The target is the electron transporter SenC from the Pseudomonas putida group.

Target sequence: MLKDQNGRELRFYSDVLKDKVVMLNVIFTHCNDACPLITRKLREVRDAMGPELAGQVTFVSLSSDPLNDTPEALKAFAQKQGVDEPNWLFLTGDKANVDLVLGRLGQFLPSPEQHSTQLIAGDVAGKRWSKIRPDAPPVAIAQRMQLLAQPLAGR

Starting binder: MKHLSIELVKRSEDKYNIYYIFNITLKDGDKIVRLTDFKVMYNKELGSIFLDFEGKAYAVDKLSNFEEQKEVYSKLFDVVEKEIERLQ

Backbone model:
């Protein structure tokens, strides 16, 4: 069980991921340089998608430091970055629950001791995910999201 | 776009995930995209693959043309999915 920046309780798979195309990154709110920069990059990616594709994507920013990142701290961060939107979830929760989510996704999620700017994109129903370098051009990242949002060819 | 080769380098597993390392060579027109020690994770709970490009993946990201990048990523998913199904 996790909480978003509005205090709403959410199950990571069933409430956040299921049947969604997602763009996920890892943050913590006392990250003064890298987290604001990557968040602004994701805004540029969203803009490059255009409104139709952006409406199909759920953005998810998962706290790596849940003891310090309260829902209120995440709300303030999202507001400061201009990304406090209904389709952009900033998630925190009990440390055990956050660590469980990180462990289930394996090594794709960075540790809290590393200032990570890595992006993880996925078509959850299609079971296809990729780790994306944030230094790629925003329009190139948007194109990868378009690929993920397309229905899978038959098997 | 054509697939040229995929070779399993290493396989390991924990409670939640199966980890693969592949060597993959793809041809894209006159360009050859080589991904050495390409990490893939299969998540057992989600039934999903995760392609991890790390610092080795920027060869794909350096392609300046969106259509080239899109085609390469689509082919990588296809090739990896098929190989994992074959290995399972």
């Amino acid at each position: 069980m996790l909480k978003d920046q509005n205090g709403r309780e959410l199950r990571f798979y069933s409430d956040v991921l299921k049947d969604k195309v997602v763009m996920l990154n890892v943050i913590f709110t006392h990250c003064n340089d890298a987290c604001p920069l990557i968040t602004r990059k994701l805004r540029e990616v969203r803009d490059a998608m255009g409104p139709e594709l952006a409406g199909q994507v759920t953005f998810v920013s998962l706290s790596s430091d849940p003891l310090n990142d309260t829902p209120e701290a995440l709300k303030a961060f999202a507001q400061k970055q201009g990304v406090d939107e209904p389709n952009w979830l900033f998630l925190t929760g009990d440390k055990a629950n956050v660590d469980l989510v990180l462990g289930r996704l394996g090594q794709f999620l960075p540790s809290p001791e590393q200032h990570s700017t890595q992006l993880i994109a996925g078509d959850v129903a299609g079971k296809r995910w990729s780790k994306i370098r944030p230094d790629a051009p925003p329009v190139a990242i948007a194109q990868r999201m378009q690929l993920l949002a397309q229905p899978l060819a038959g098997r | 776009m054509k697939h040229l080769s995929i070779e399993l380098v290493k396989r390991s597993e924990d409670k939640y995930n199966i980890y693969y390392i592949f060597n993959i060579t793809l041809k894209d027109g006159d360009k050859i995209v080589r991904l050495t020690d390409f990490k893939v994770m299969y998540n057992k709970e989600l039934g999903s693959i995760f392609l991890d490009f790390e610092g080795k993946a920027y060869a794909v990201d350096k392609l300046s043309n969106f259509e080239e990048q899109k085609e390469v990523y689509s082919k990588l998913f296809d090739v990896v999915e098929k190989e994992i199904e074959r290995l399972q």

All structures and binding effects described here come from a prediction model, with none measured in the lab.

## Candidate 1: N43Y and K70Y

With the binder substitutions N43Y and K70Y, predicted affinity falls sharply. N43, on a binder strand, hydrogen bonds to the backbone of target R104, while helical K70 only grazes target Q143, L147 and Q150. A bulky tyrosine may be unable to reproduce the asparagine's bond, but the model cannot place this candidate reliably. The starting design remains the current lead.

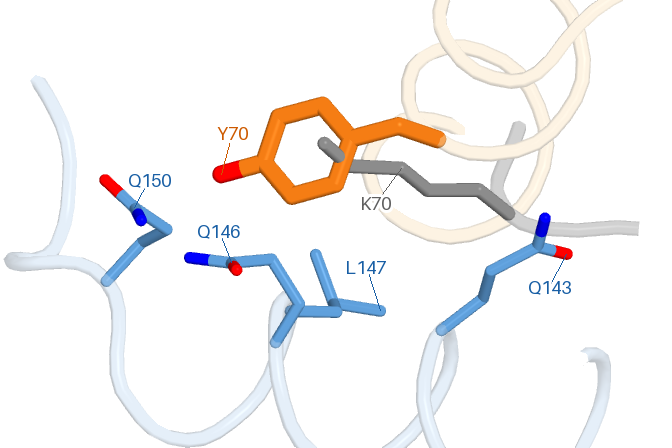
K70Y near target Q143, L147 and Q150, with the old side chain gray, the new one orange and target residues blue. In every panel, a dashed line is a polar contact in that particular model; the text goes by what most predictions agree on, which may be fewer bonds.

## Candidate 2: D52N and F77M

D52N with F77M is computed to be unfavorable. In the current lead, strand residue D52 forms a salt bridge with target K131, and helical F77 rests against target R128, W129 and L148. Removing the charge or the ring could each account for the loss, though the new pose is too uncertain to tell.

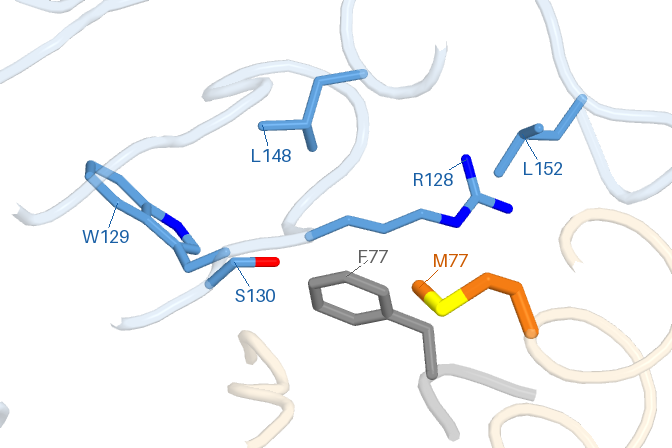
F77M beside target R128, W129 and L148.

## Candidate 3: F50S and F77H

Combining F50S and F77H gives a large predicted loss, with no dependable pose. F50 projects from a binder strand onto target F108, I120 and W129. Serine would leave that hydrophobic patch largely uncovered, while histidine makes position 77 more polar.

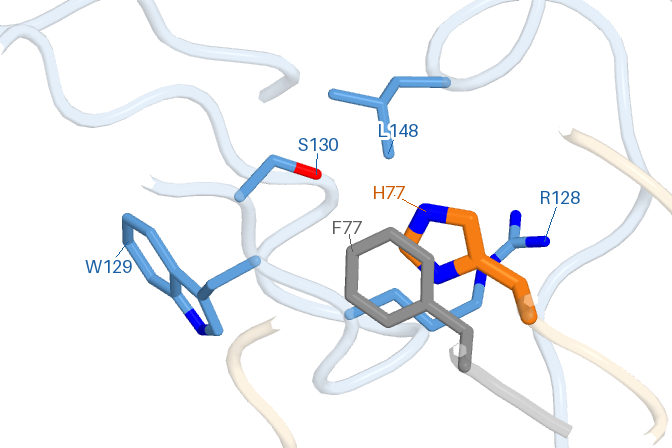
F77H beside target R128, W129 and L148.

## Candidate 4: L46I and E81Q

L46I plus E81Q scores below the current lead. Binder loop residue 46 moves from target Y13 to F108. On the binder helix, E81's salt bridges to target R128 and R155 give way to a hydrogen bond with R128. Weaker charge pairing may contribute, as may F50 losing touch with target I120.

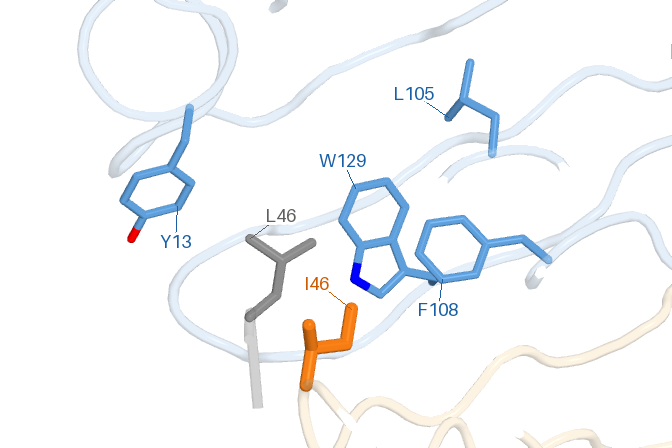
L46I among target Y13, L105, F108 and W129.

## Candidate 5: F50W and F66P

Together, F50W and F66P are predicted to be neutral. Tryptophan keeps the contacts with target F108, I120 and W129 and also reaches K131, suggesting room for a larger ring. Proline, in a binder helix, gives up most of F66's contact with target Q143. The effects may be small or may cancel, and neither substitution is kept.

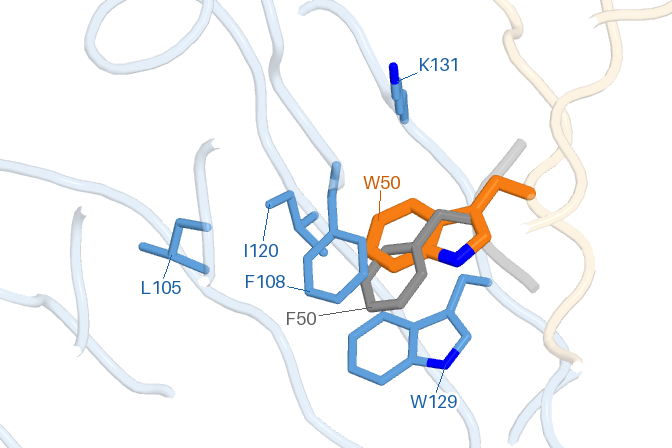
F50W among target F108, I120, W129 and K131.

## Candidate 6: Y16T and S74I

Predicted affinity falls with Y16T and S74I. Binder loop residue Y16 lies against target R104, whereas the smaller threonine meets Q107 instead. Helical position 74 touches target L147 before and after. Losing the ring against the arginine is a plausible cost, although binder E81 also loses its salt bridge to target R155.

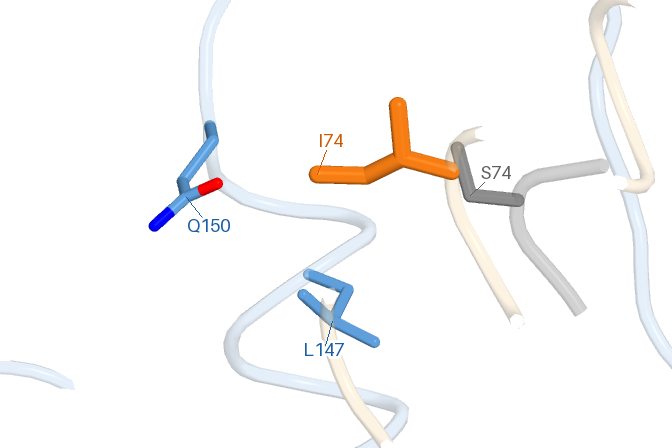
S74I near target L147 and Q150.

## Candidate 7: T25I and K70E

T25I and K70E bring a predicted gain, and this candidate becomes the current lead. E70 settles against target L147 and hydrogen bonds to Q150, both of which lysine only brushed. An acid may also suit this arginine-rich surface. Strand position 25 makes no lasting target contact, though isoleucine could help by favoring the strand itself.

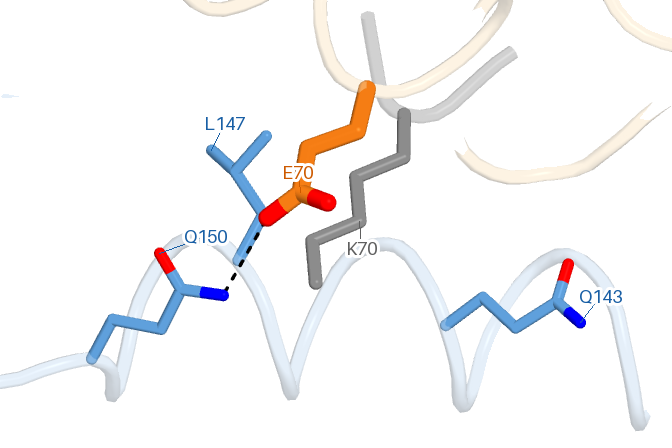
K70E beside target Q143, L147 and Q150.

## Candidate 8: N17M and F77K

The pairing of N17M and F77K is predicted to be strongly deleterious. N17, on a binder strand, has only slight contact with target Q107. F77K replaces a ring against target R128, W129 and L148 with a positive charge that the arginine could repel. That explanation is tentative, since no trustworthy pose emerges.

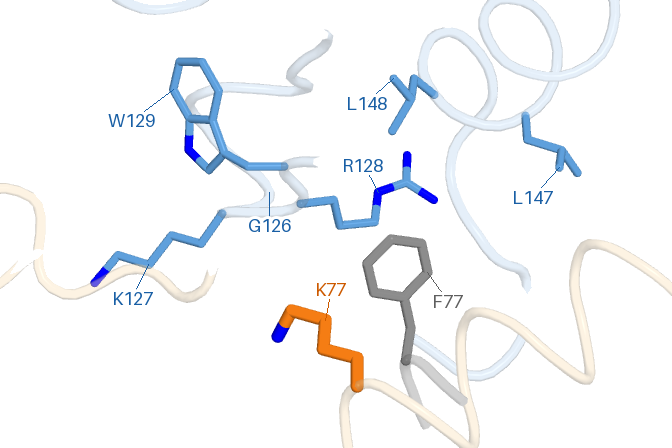
F77K near target R128, W129 and L148.

## Candidate 9: L46I and F50Y

L46I with F50Y scores far below the current lead, and its placement is unresolved. Binder L46 and F50 both touch target F108 in the current lead, and F50 also meets W129. Since tryptophan was tolerated at 50, burying a hydroxyl seems a likelier problem than size. However, L46I has now appeared in two unfavorable pairs.

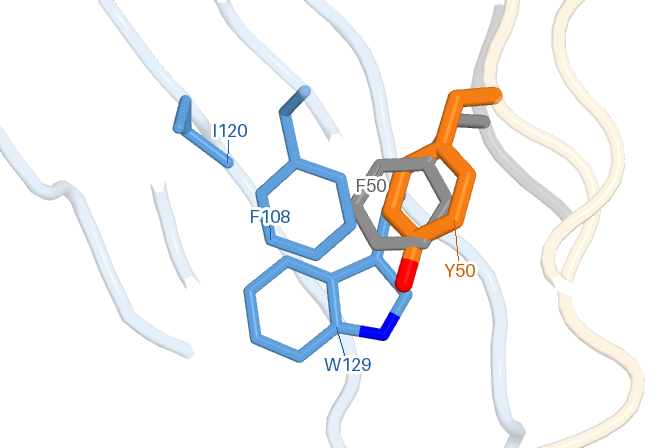
F50Y beside target F108, I120 and W129.

## Candidate 10: Y73S and S74A

Y73S and S74A, neighbors on a binder helix, produce a predicted loss. Serine keeps Y73's hydrogen bond to target R144 but loses the ring's packing against R144 and L147, while position 74 stays marginal. The binder shifts, and its D61 and E70 lose their links to target R144 and Q150. The ring may help hold this helix in position.

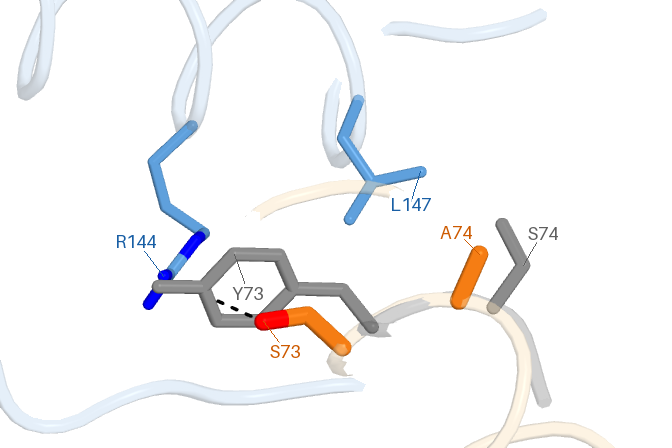
Y73S and S74A near target R144 and L147.

## Candidate 11: I49V and L51F

Predicted affinity drops steeply with I49V and L51F. These binder residues pair backbone to backbone with the target strand at K127, W129 and K131, and those hydrogen bonds survive. F51, however, leans on target R128 where leucine met S130, while binder Y73 and F77 lose packing against target R144 and L148, respectively. The larger side chain may be crowding the neighboring helix.

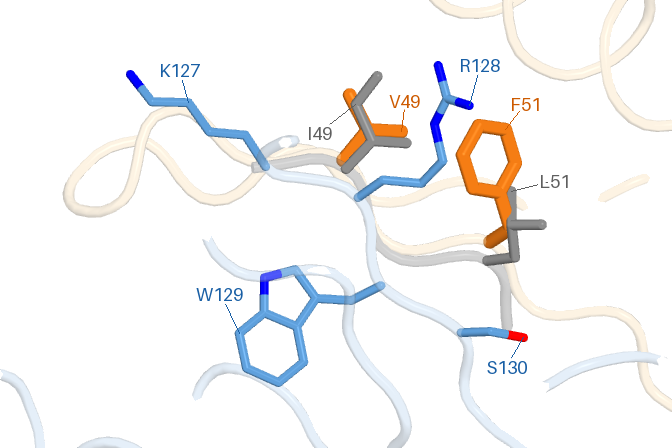
L51F and I49V along target K127, R128, W129 and S130.

## Candidate 12: E45V and L51K

E45V plus L51K is computed to be highly unfavorable. Binder loop residue E45 only skims target R104 and Q107 in the current lead, while L51 sits against target S130. Lysine would put a charge into what appears to be a snug spot, but there is no reliable pose to check.

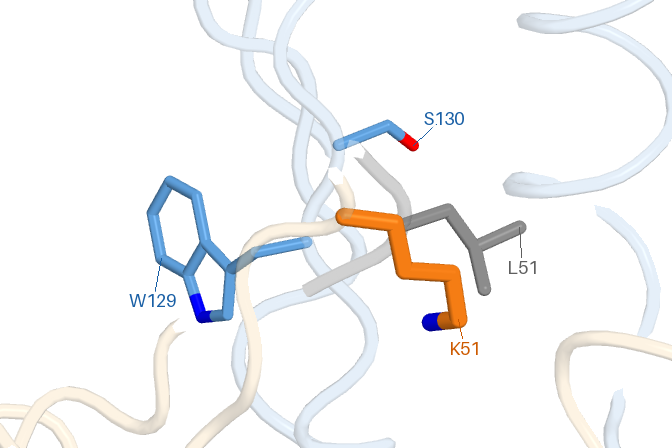
L51K beside target W129 and S130.

## Candidate 13: Y58E and S74V

With Y58E and S74V, predicted affinity rises, making this the current lead. Both positions are helical: 58 has no persistent target contact, and 74 goes from grazing target L147 to grazing R128. These contacts do not explain the gain. The binder does shift, bringing Y16 against target G103 and R104 and letting N17 hydrogen bond to the G103 backbone, while contacts with target Q107 and F108 are lost.

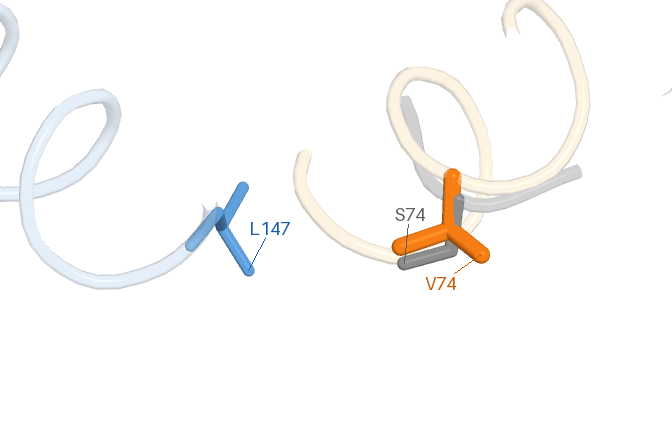
S74V near target L147.

## Candidate 14: S48Y and F77H

S48Y with F77H leaves predicted affinity essentially unchanged, and neither is kept. On the binder's pairing strand, tyrosine extends serine's contact with target K127 to V124 and W129. H77 keeps target R128 but loses W129, so one ring may compensate for the other. Histidine is tolerable in this setting, which casts more suspicion on F50S in candidate 3.

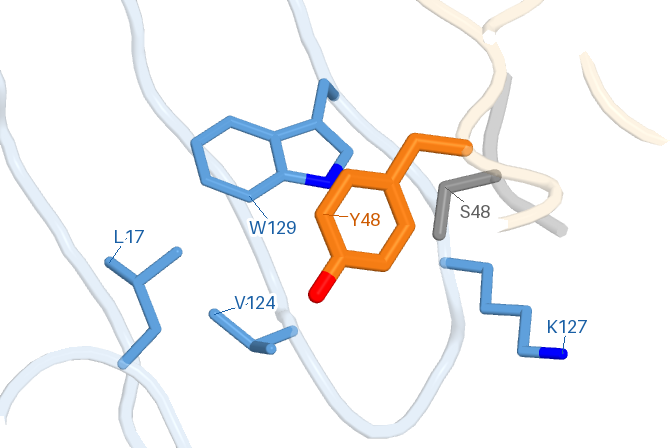
S48Y among target V124, K127 and W129.

## Candidate 15: N43K and E70A

A large predicted loss follows N43K and E70A. Lysine replaces the asparagine bonded to the backbone of target R104, bringing like charges close, and alanine shortens the side chain resting on target L147. Either could matter, and the model finds no convincing pose.

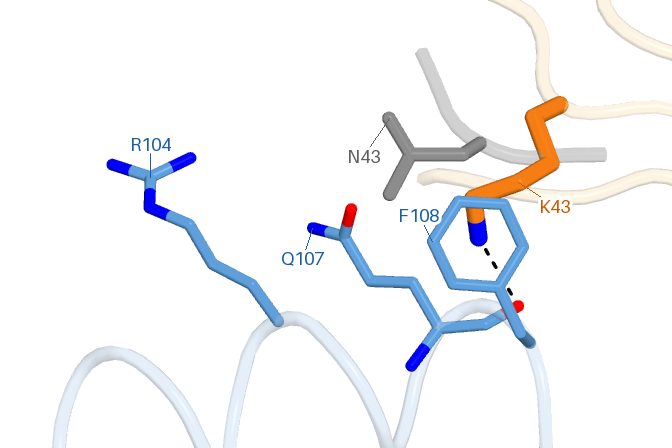
N43K near target R104, Q107 and F108.

## Candidate 16: N17Q and E81Y

N17Q and E81Y together score well below the current lead, by a wide margin. The longer glutamine may misalign N17's hydrogen bond to the backbone of target G103, and tyrosine cannot form E81's salt bridge with target R128. The new arrangement is too uncertain to confirm either idea.

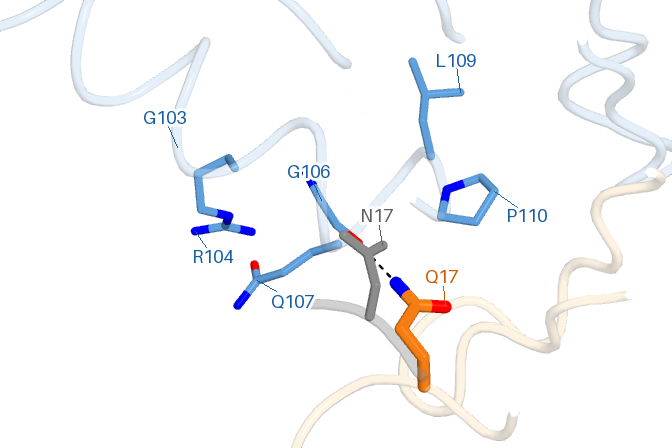
N17Q near target G103, R104 and Q107.

## Candidate 17: L46E and E54T

L46E with E54T, both in binder loops, is predicted to be beneficial and is kept. E46 retains leucine's contact with target Y13, adding a salt bridge to R104 and a backbone hydrogen bond to K127. T54 nestles against target Q118, K131, I132 and R133, where glutamate only brushed R133. Both ends of the pairing strand gain contacts, so either substitution may contribute.

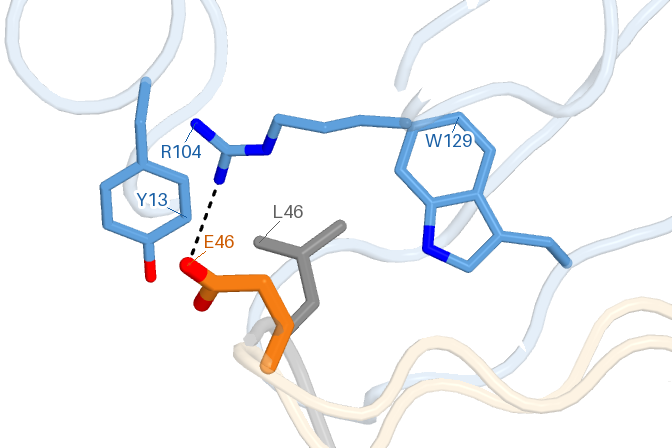
L46E beside target Y13, R104 and W129.

## What SenC wants from a binder

Candidate 17 is the best design overall, with a confidently modelled interface and predicted affinity far above the starting design's. It carries T25I, L46E, E54T, Y58E, K70E and S74V.

Final binder: MKHLSIELVKRSEDKYNIYYIFNIILKDGDKIVRLTDFKVMYNKEEGSIFLDFTGKAEAVDKLSNFEEQEEVYVKLFDVVEKEIERLQ

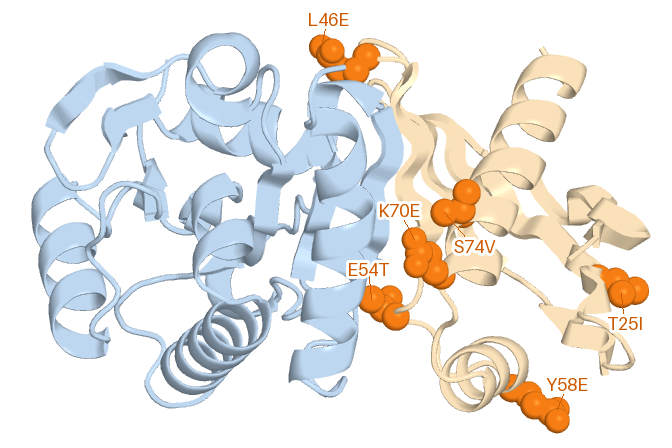
The final complex, with the target pale blue, the binder pale orange and side chains that differ from the start shown as orange spheres.

Because substitutions came in pairs, preferences at single positions are inferences. The predictions favor a binder strand, spanning positions 49 to 53, that pairs with the target backbone at K127, W129 and K131. It works best with a hydrophobic ring at 50, either phenylalanine or apparently tryptophan, and leucine at 51. Alongside it, the models favor Y73 against target R144 and L147, and a ring at 77 against target R128.

Around this core, the predictions favor acids facing the target's arginines: binder E45 and E46 at R104, and D78 and E81 at R128. Binder Y16 covers target G103 and R104, while N17 and N43 hydrogen bond to their backbone. Binder E70 beside target L147 and a compact T54 near target I132 complete the interface.

The models disfavor pairs that put lysine at binder position 43, 51 or 77, serine or tyrosine at 50, or extra bulk at 51. Pairs that strip the ring from 16 or 73, replace the asparagine at 17 or 43, or remove the charge at 81 also lower predicted affinity.